The target is a GGDEF domain-containing protein from Campylobacterota.

Target sequence: MAGIHFQFADFKQLLRLNIGIADRLDENRAESFTILYCDFSKVQKVNISDTLSNTLRTSDTIANYKKDYFFVLPYTDKYGAEIVKKQLDEKYGVFLNSFLISYPVDGENADELVAVLQNSVKHFCKKNIDYLDILE

Starting minibinder: SYPEEVLEELEEYIKEAKEKMDPEVAGALIKLILFMIRRGSSAEILKKVINILIELVEIKRALRQ

Predicted structure:
């Protein structure tokens, strides 16, 4: 089975876990893991487990709030994350509005990553995701 | 709540994670597991998370292509 789908409330702690792994096992890379944000508002049925079994690795993780999807891709730079994004576009037959944030180049802790993600999605995707502020 | 045999299995996975992981990573994993338990995640999902993280520590870095 590809990718673990976490409850949204666990997303920031999931980021902290991925940061800990990256710091221990991948400390010299500017893009150790990547968060891929995708806006699935134009997709009628988001069937993650069936759709993504060949696209995501077992270590990849997923969280969502409504149709806002966050894929956390360990050991994956922005180039590799773009491949995942293109596969998603092909599978659903649409161009998903999206953005990529990588640890540590784009933020050095979970709070910074969330803040950069909110600002980038607002600026580049024209989408307000301030609800991330409720995360512990 | 979880059946006793499931709790024992989870304890074994957590012990293995502590032995194989840096204490900082193990601490972050334990906090995530506690969050998931508080929210009622199934035992199957908890076991997958622990097992996958043990595998990630044991597997060398892989670049997504």
């Amino acid at each position: 089975m590809a990718g673990i789908h976490f409850q949204f409330a666990d997303f920031k702690q999931l980021l902290r876990l991925n940061i800990g792994i990256a710091d221990r096992l991948d400390e010299n890379r500017a893009e150790s893991f990547t968060i891929l944000y995708c806006d699935f508002s134009k997709v009628q049925k988001v069937n993650i487990s069936d759709t993504l079994s060949n696209t995501l690795r077992t270590s990849d993780t997923i969280a969502n709030y409504k149709k806002d999807y966050f894929f956390v891709l360990p050991y994956t730079d922005k180039y590799g994350a773009e491949i995942v994004k293109k596969q998603l576009d092909e599978k659903y037959g649409v161009f998903l509005n999206s953005f990529l944030i990588s640890y540590p180049v784009d933020g050095e802790n979970a709070d910074e990553l969330v803040a950069v993600l909110q600002n980038s999605v607002k600026h580049f995707c024209k989408k307000n995701i301030d609800y991330l502020d409720i995360l512990e | 709540s979880y059946p006793e045999e499931v709790l024992e299995e989870l304890e074994e996975y957590i012990k293995e994670a502590k032995e194989k992981m840096d204490p900082e990573v193990a601490g972050a994993l334990i906090k995530l597991i506690l969050f998931m338990i508080r929210r009622g995640s199934s035992a199957e999902i908890l076991k997958k998370v622990i097992n996958i993280l043990i595998e990630l520590v044991e597997i060398k870095r892989a670049l997504r292509q």

All structures and outcomes here are computed predictions, and none has been tested by experiment.

## Trial 1: A28E

A28E replaces an alanine in the binder's second helix. Its contacts are unknown, because the starting design cannot be placed reliably on the target. Once A28E is made, the binder is predicted to grip the target far more tightly, and this variant becomes the incumbent, the best design so far.

E28 hydrogen-bonds to target Q13 through both backbone and side chain, and lies against target R16 and L17. Glutamate's reach and polar tip probably anchor the binder to this target helix in a way alanine cannot.

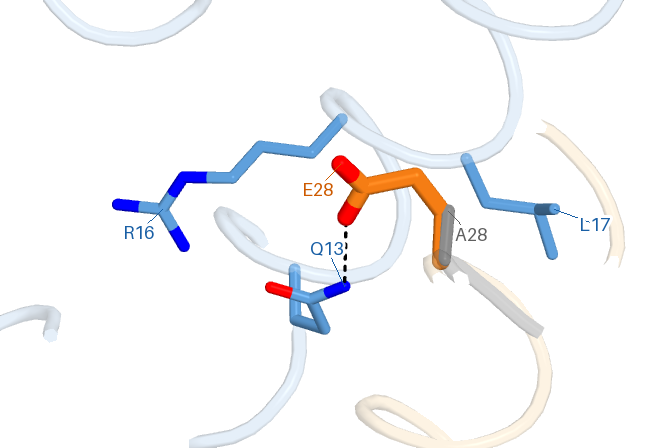
A28E beside target Q13, R16 and L17, with the old side chain in gray, the new one in orange and target residues in blue. Only one of the repeated predictions is pictured each time, with dashes for its possible hydrogen bonds; a bond that most other predictions lack is treated as absent in the text.

## Trial 2: K48E

K48E reverses a charge in the binder's third helix, where lysine touches target M1 and I4 and hydrogen-bonds to the backbone of target G3. The variant's predicted grip loosens sharply, so the incumbent stays.

No dependable binding arrangement emerges. Glutamate cannot donate lysine's hydrogen bond, which may matter in this particular design, though that need not hold in other sequence backgrounds.

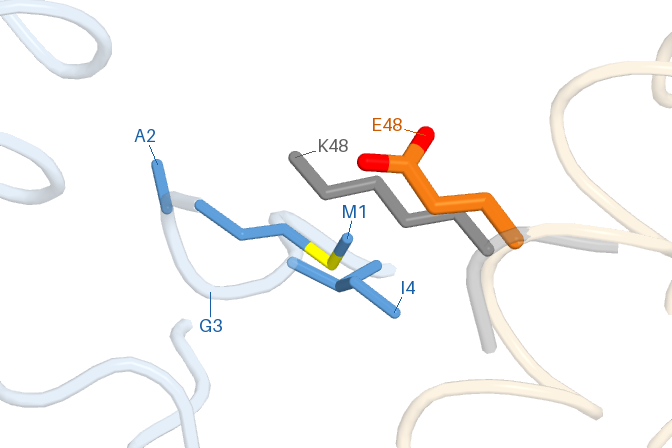
K48E with target M1, A2, G3 and I4.

## Trial 3: I52F

I52F enlarges a third-helix side chain that rests against target I4 and T58. If this mutation is made, binding is likely to be much poorer than the incumbent's, and it is dropped.

F52 touches target I4 and S59. Elsewhere, binder K48 loses its hydrogen bond to target G3, while binder L56 and V57 part from target P74 and L25, respectively. The ring seems too bulky, pushing the helix out of position.

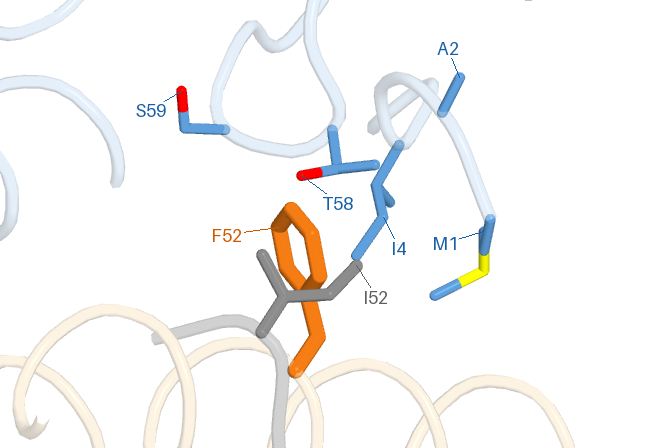
I52F among target residues including I4, T58 and S59.

## Trial 4: L53H

L53H puts histidine in place of a third-helix leucine that touches target L17. With L53H, the binder is expected to hold the target far more tightly than the incumbent does, and the mutation is carried forward.

H53 still meets target L17. Binder L32 now reaches target L14 and binder L56 reaches target Y75, although binder K48 gives up its bond to target G3. The flat ring may let both helices settle better, but its own contact does not explain so large a gain.

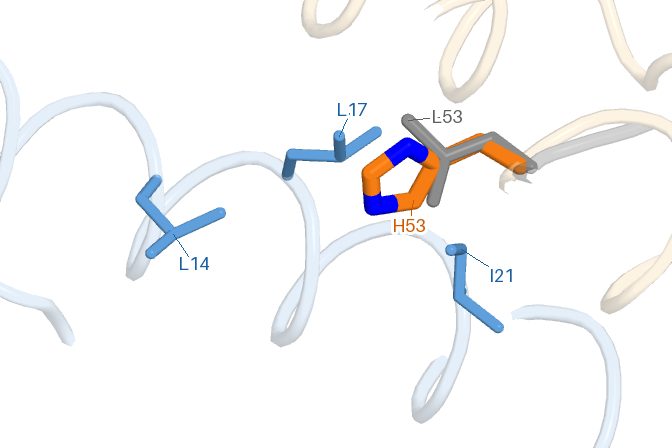
L53H with target L14, L17 and I21.

## Trial 5: R39K

R39K keeps a positive charge in the second helix. The arginine lies against target Q7 and A9, hydrogen-bonds to the latter's backbone and forms a salt bridge with target D10. The modelled grip of the R39K variant loosens greatly, so arginine is retained.

The variant has no well-defined placement on the target. Charge alone appears insufficient: arginine's broad guanidinium group can engage several partners in a geometry that lysine's amine cannot copy.

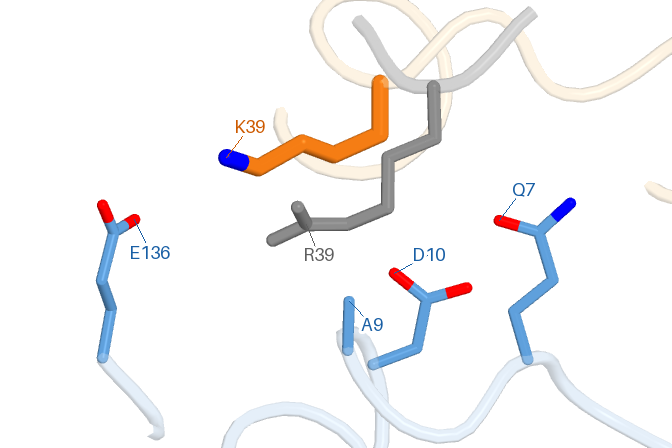
R39K with target Q7, A9, D10 and E136.

## Trial 6: L32V

L32V shortens a second-helix residue nestled among target F6, Q13 and L14. If L32V is made, predicted binding is far poorer, and the incumbent stands.

The resulting complex is too uncertain to read contacts from. Valine probably falls short of this largely hydrophobic patch, and its branching near the backbone also suits a helix less well.

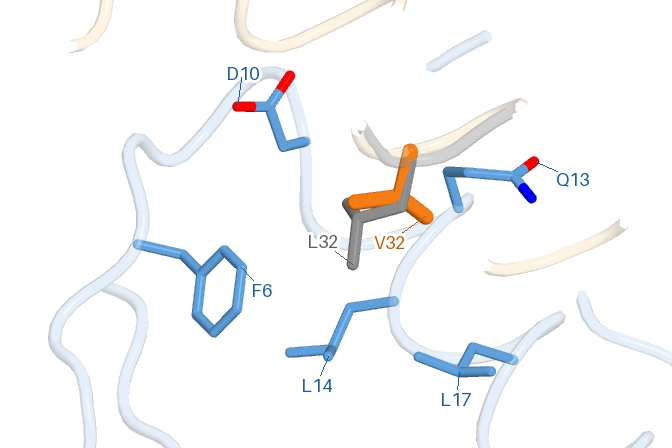
L32V laid onto the earlier design's pose, near target F6, Q13 and L14.

## Trial 7: I52V and V57Y

I52V trims a third-helix residue touching target I4 and T58, while V57Y enlarges another touching target I21 and L25. Once both are made, the binder is predicted to grip more tightly than the incumbent, and both are kept.

V52 sits against target I4 and S59, Y57 keeps the old valine's partners, and binder R61 gains contact with target L25. Tyrosine may cover the hydrophobic surface more fully, or the smaller residue 52 may ease the fit. Neither mutation is tested alone, so neither can take the credit.

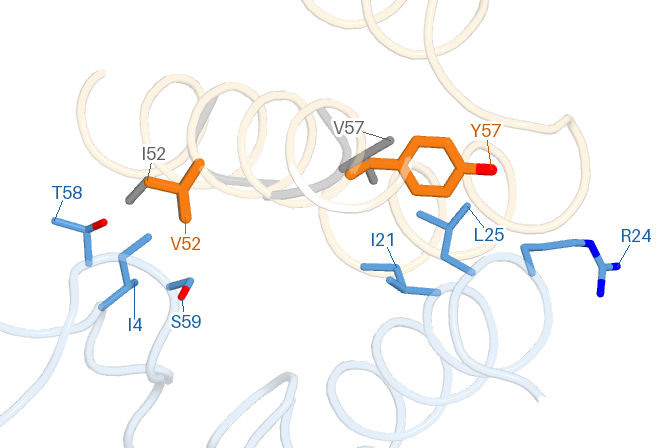
I52V and V57Y with target I4, I21, R24, L25, T58 and S59.

## Trial 8: E28S and L56P

E28S shortens the glutamate that hydrogen-bonds to target Q13 and touches target R16 and L17. L56P replaces a third-helix leucine lying against target S59, P74 and Y75. The pair's computed grip loosens drastically, and neither is adopted.

The binder can no longer be positioned with confidence. Serine lacks glutamate's reach, and proline disrupts a helix's backbone hydrogen bonding, so either or both could be responsible.

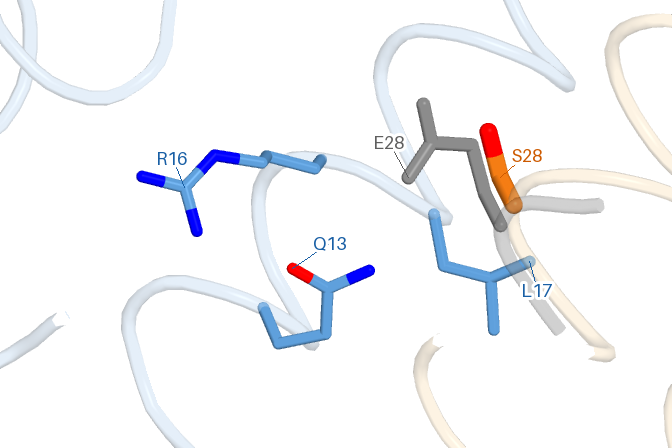
E28S with target Q13, R16 and L17.

## Trial 9: K60Q

K60Q removes a charge late in the third helix, where lysine contacts target L25 and Y75. If K60Q is made, binding is expected to be better, and the variant takes over as incumbent.

Q60 keeps the same partners. Binder L63 now touches target Y75, and binder K48 hydrogen-bonds to the backbone of target M1. A neutral amide is plausibly easier than a charge to accommodate against this mostly nonpolar surface.

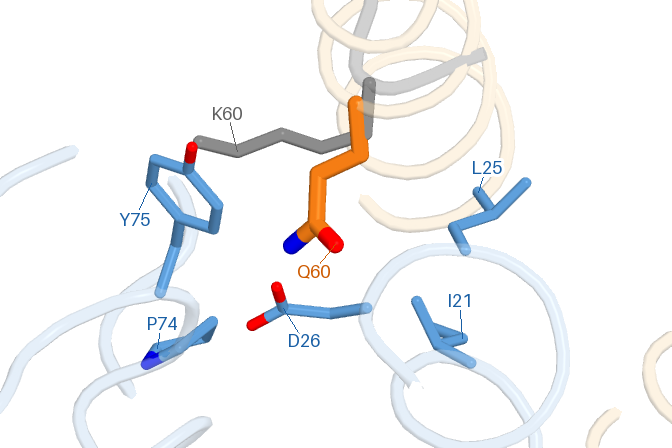
K60Q with target I21, L25, D26, P74 and Y75.

## Trial 10: I45K and K48R

I45K and K48R alter third-helix residues that both touch target I4, with K48 also bonding to the backbone of target M1. With both made, the binder is predicted to grip about as tightly as the incumbent, which remains in place.

K45 trades contact with target I4 for a hydrogen bond to the backbone of target H5. R48 preserves lysine's interactions and also leans on target M1. Farther off, target R24 gains binder Y57 and loses binder V25. These exchanges may roughly cancel.

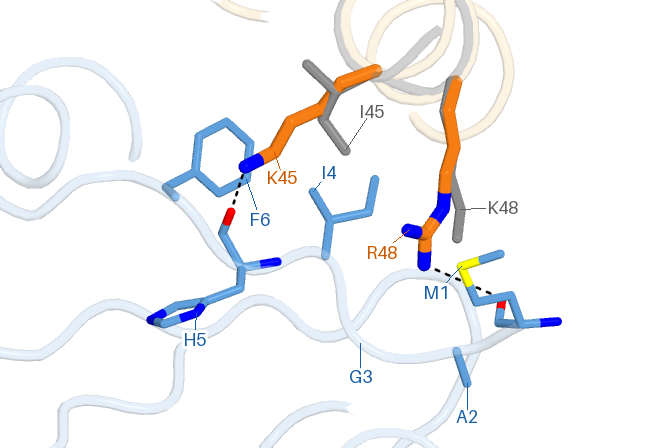
I45K and K48R beside target residues M1 through F6.

## Trial 11: V25F and K31R

In the second helix, V25F enlarges a valine tucked against target G20, I21 and R24, and K31R replaces a lysine touching target Q13. The variant's modelled grip loosens greatly, and both mutations are discarded.

R31 still touches target Q13, but F25 shifts to target L17 and I21. Binder E28, L32 and F35 lose target R16, L14 and E136, respectively, although binder L56 gains target I21. Crowding by the ring near target G20 is a plausible cause, but K31R cannot be excluded.

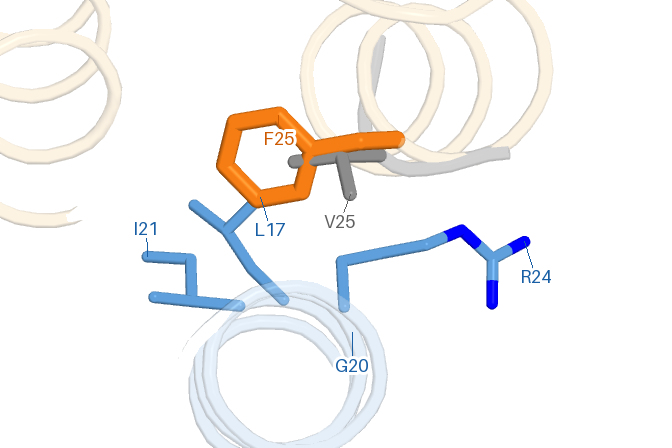
V25F with target L17, G20, I21 and R24.

## Trial 12: V49I

V49I adds a carbon to a third-helix valine that contacts target I4 and F6. If V49I is made, binding is likely to be far poorer, so valine stays.

I49 keeps the same partners, while binder K48 loses its hydrogen bond to target M1. The extra bulk may nudge the target's N-terminal loop aside, though the contacts hardly account for a loss this large.

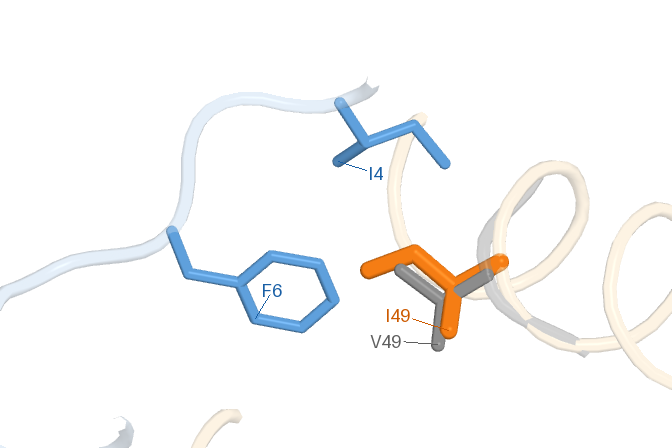
V49I with target I4 and F6.

## Trial 13: R38P and K48E

R38P replaces a second-helix arginine that forms a salt bridge with target E136. K48E changes the lysine that touches target I4 and bonds to the backbone of target M1. Once both are made, the binder is expected to grip more loosely than the incumbent, and the pair is set aside.

P38 makes no lasting contact with the target, while E48 touches target M1 and I4 and still bonds to the former's backbone. Binder M36 gains target D10, and binder R39 loses target Q7. The missing salt bridge and a proline-strained helix could explain the decline, though K48E may contribute.

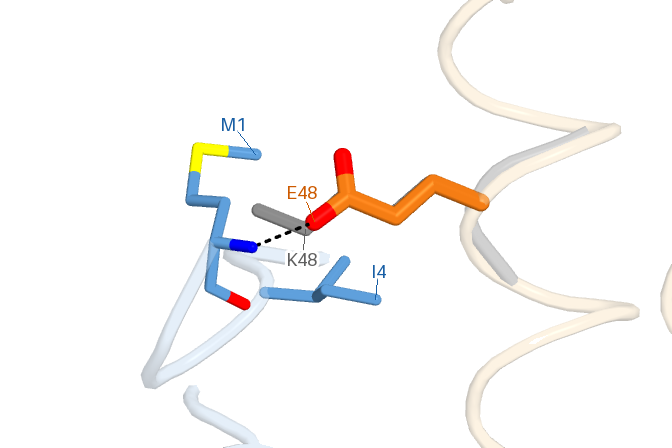
K48E with target M1 and I4.

## Trial 14: K48E and V49A

K48E again replaces the lysine beside target M1 and I4, now together with V49A, which shrinks the valine touching target I4 and F6. The variant's predicted grip neither tightens nor loosens appreciably, leaving the incumbent unchanged.

E48 touches only target I4 and A49 only target F6, while binder L56 picks up target I21. Lysine at position 48 thus appears dispensable here, unlike in trial 2. Either V49A or the mutations adopted since may compensate.

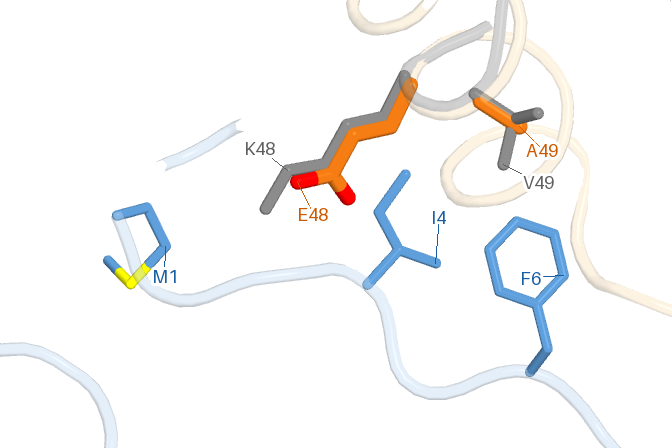
K48E and V49A with target M1, I4 and F6.

## Trial 15: K31E

K31E reverses the charge of the second-helix lysine resting against target Q13. If K31E is made, binding is likely to be comparable, and the incumbent keeps its place.

E31 touches the same glutamine. The contact probably relies on the side chain's carbon stem, with little preference for the charge at its tip.

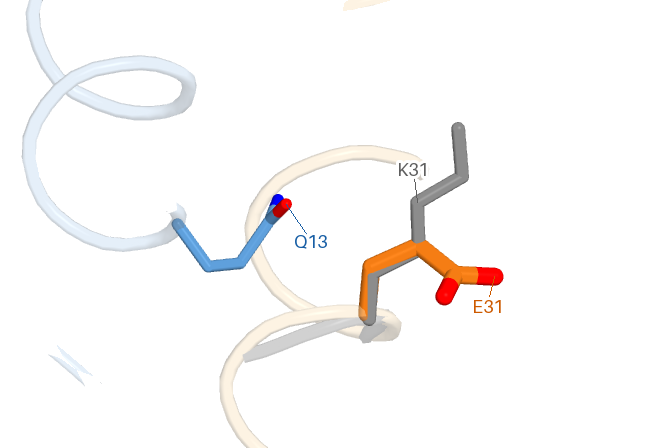
K31E beside target Q13.

## Trial 16: V49D

V49D puts an acid in place of the valine facing target I4 and F6. Once V49D is made, the binder is predicted to grip far more loosely than the incumbent, and the mutation is rejected.

No trustworthy arrangement of the complex remains. Burying a carboxylate against hydrophobic side chains likely strips away its water without supplying a polar partner.

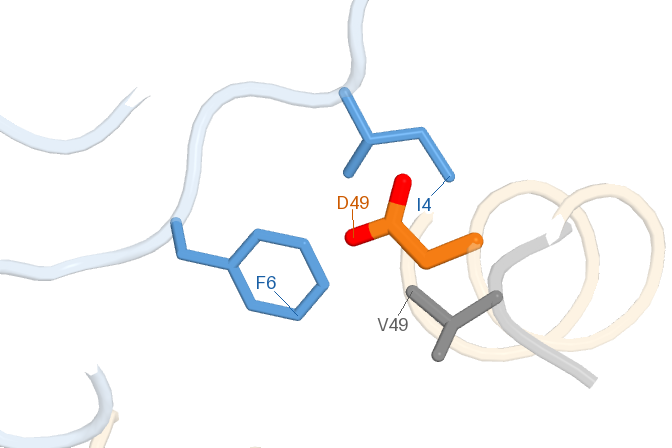
V49D laid onto the earlier design's pose, with target I4 and F6.

## What the predictions favor

The best design overall is the incumbent from trial 9, which carries A28E, I52V, L53H, V57Y and K60Q and is predicted to bind far better than the start.

Final sequence: SYPEEVLEELEEYIKEAKEKMDPEVAGELIKLILFMIRRGSSAEILKKVINVHIELYEIQRALRQ

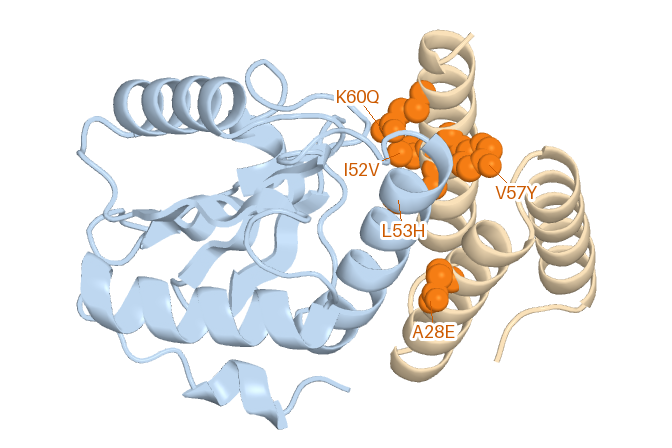
The final complex, with the target in pale blue, the binder in pale orange and side chains that differ from the start as orange spheres.

On the binder's second helix, the predictions favor a hydrophobic center flanked by polar anchors. Position 32 suits leucine, long enough to reach target F6 and L14. Position 28 suits glutamate, bonded to target Q13, and position 39 suits arginine, paired with target D10. Binder D22 and E24 add salt bridges to target R24, as binder R38 does to target E136, though none of these is tested alone. Binder position 31 accepts either charge.

On the third helix, they favor compact nonpolar residues at 49 and 52 beside target I4, histidine at 53 against target L17, and neutral glutamine at 60 by target L25 and Y75. Leucine at 56 and tyrosine at 57 extend the packing, with support only from paired mutations. The preference at binder position 48 depends on the surrounding sequence.

The predictions argue against extra bulk at binder positions 49 and 52, and possibly 25, against an acid at 49, and probably against proline within either contact helix. Even conservative swaps deserve caution: R39K, L32V and V49I each bring a large loss in predicted binding.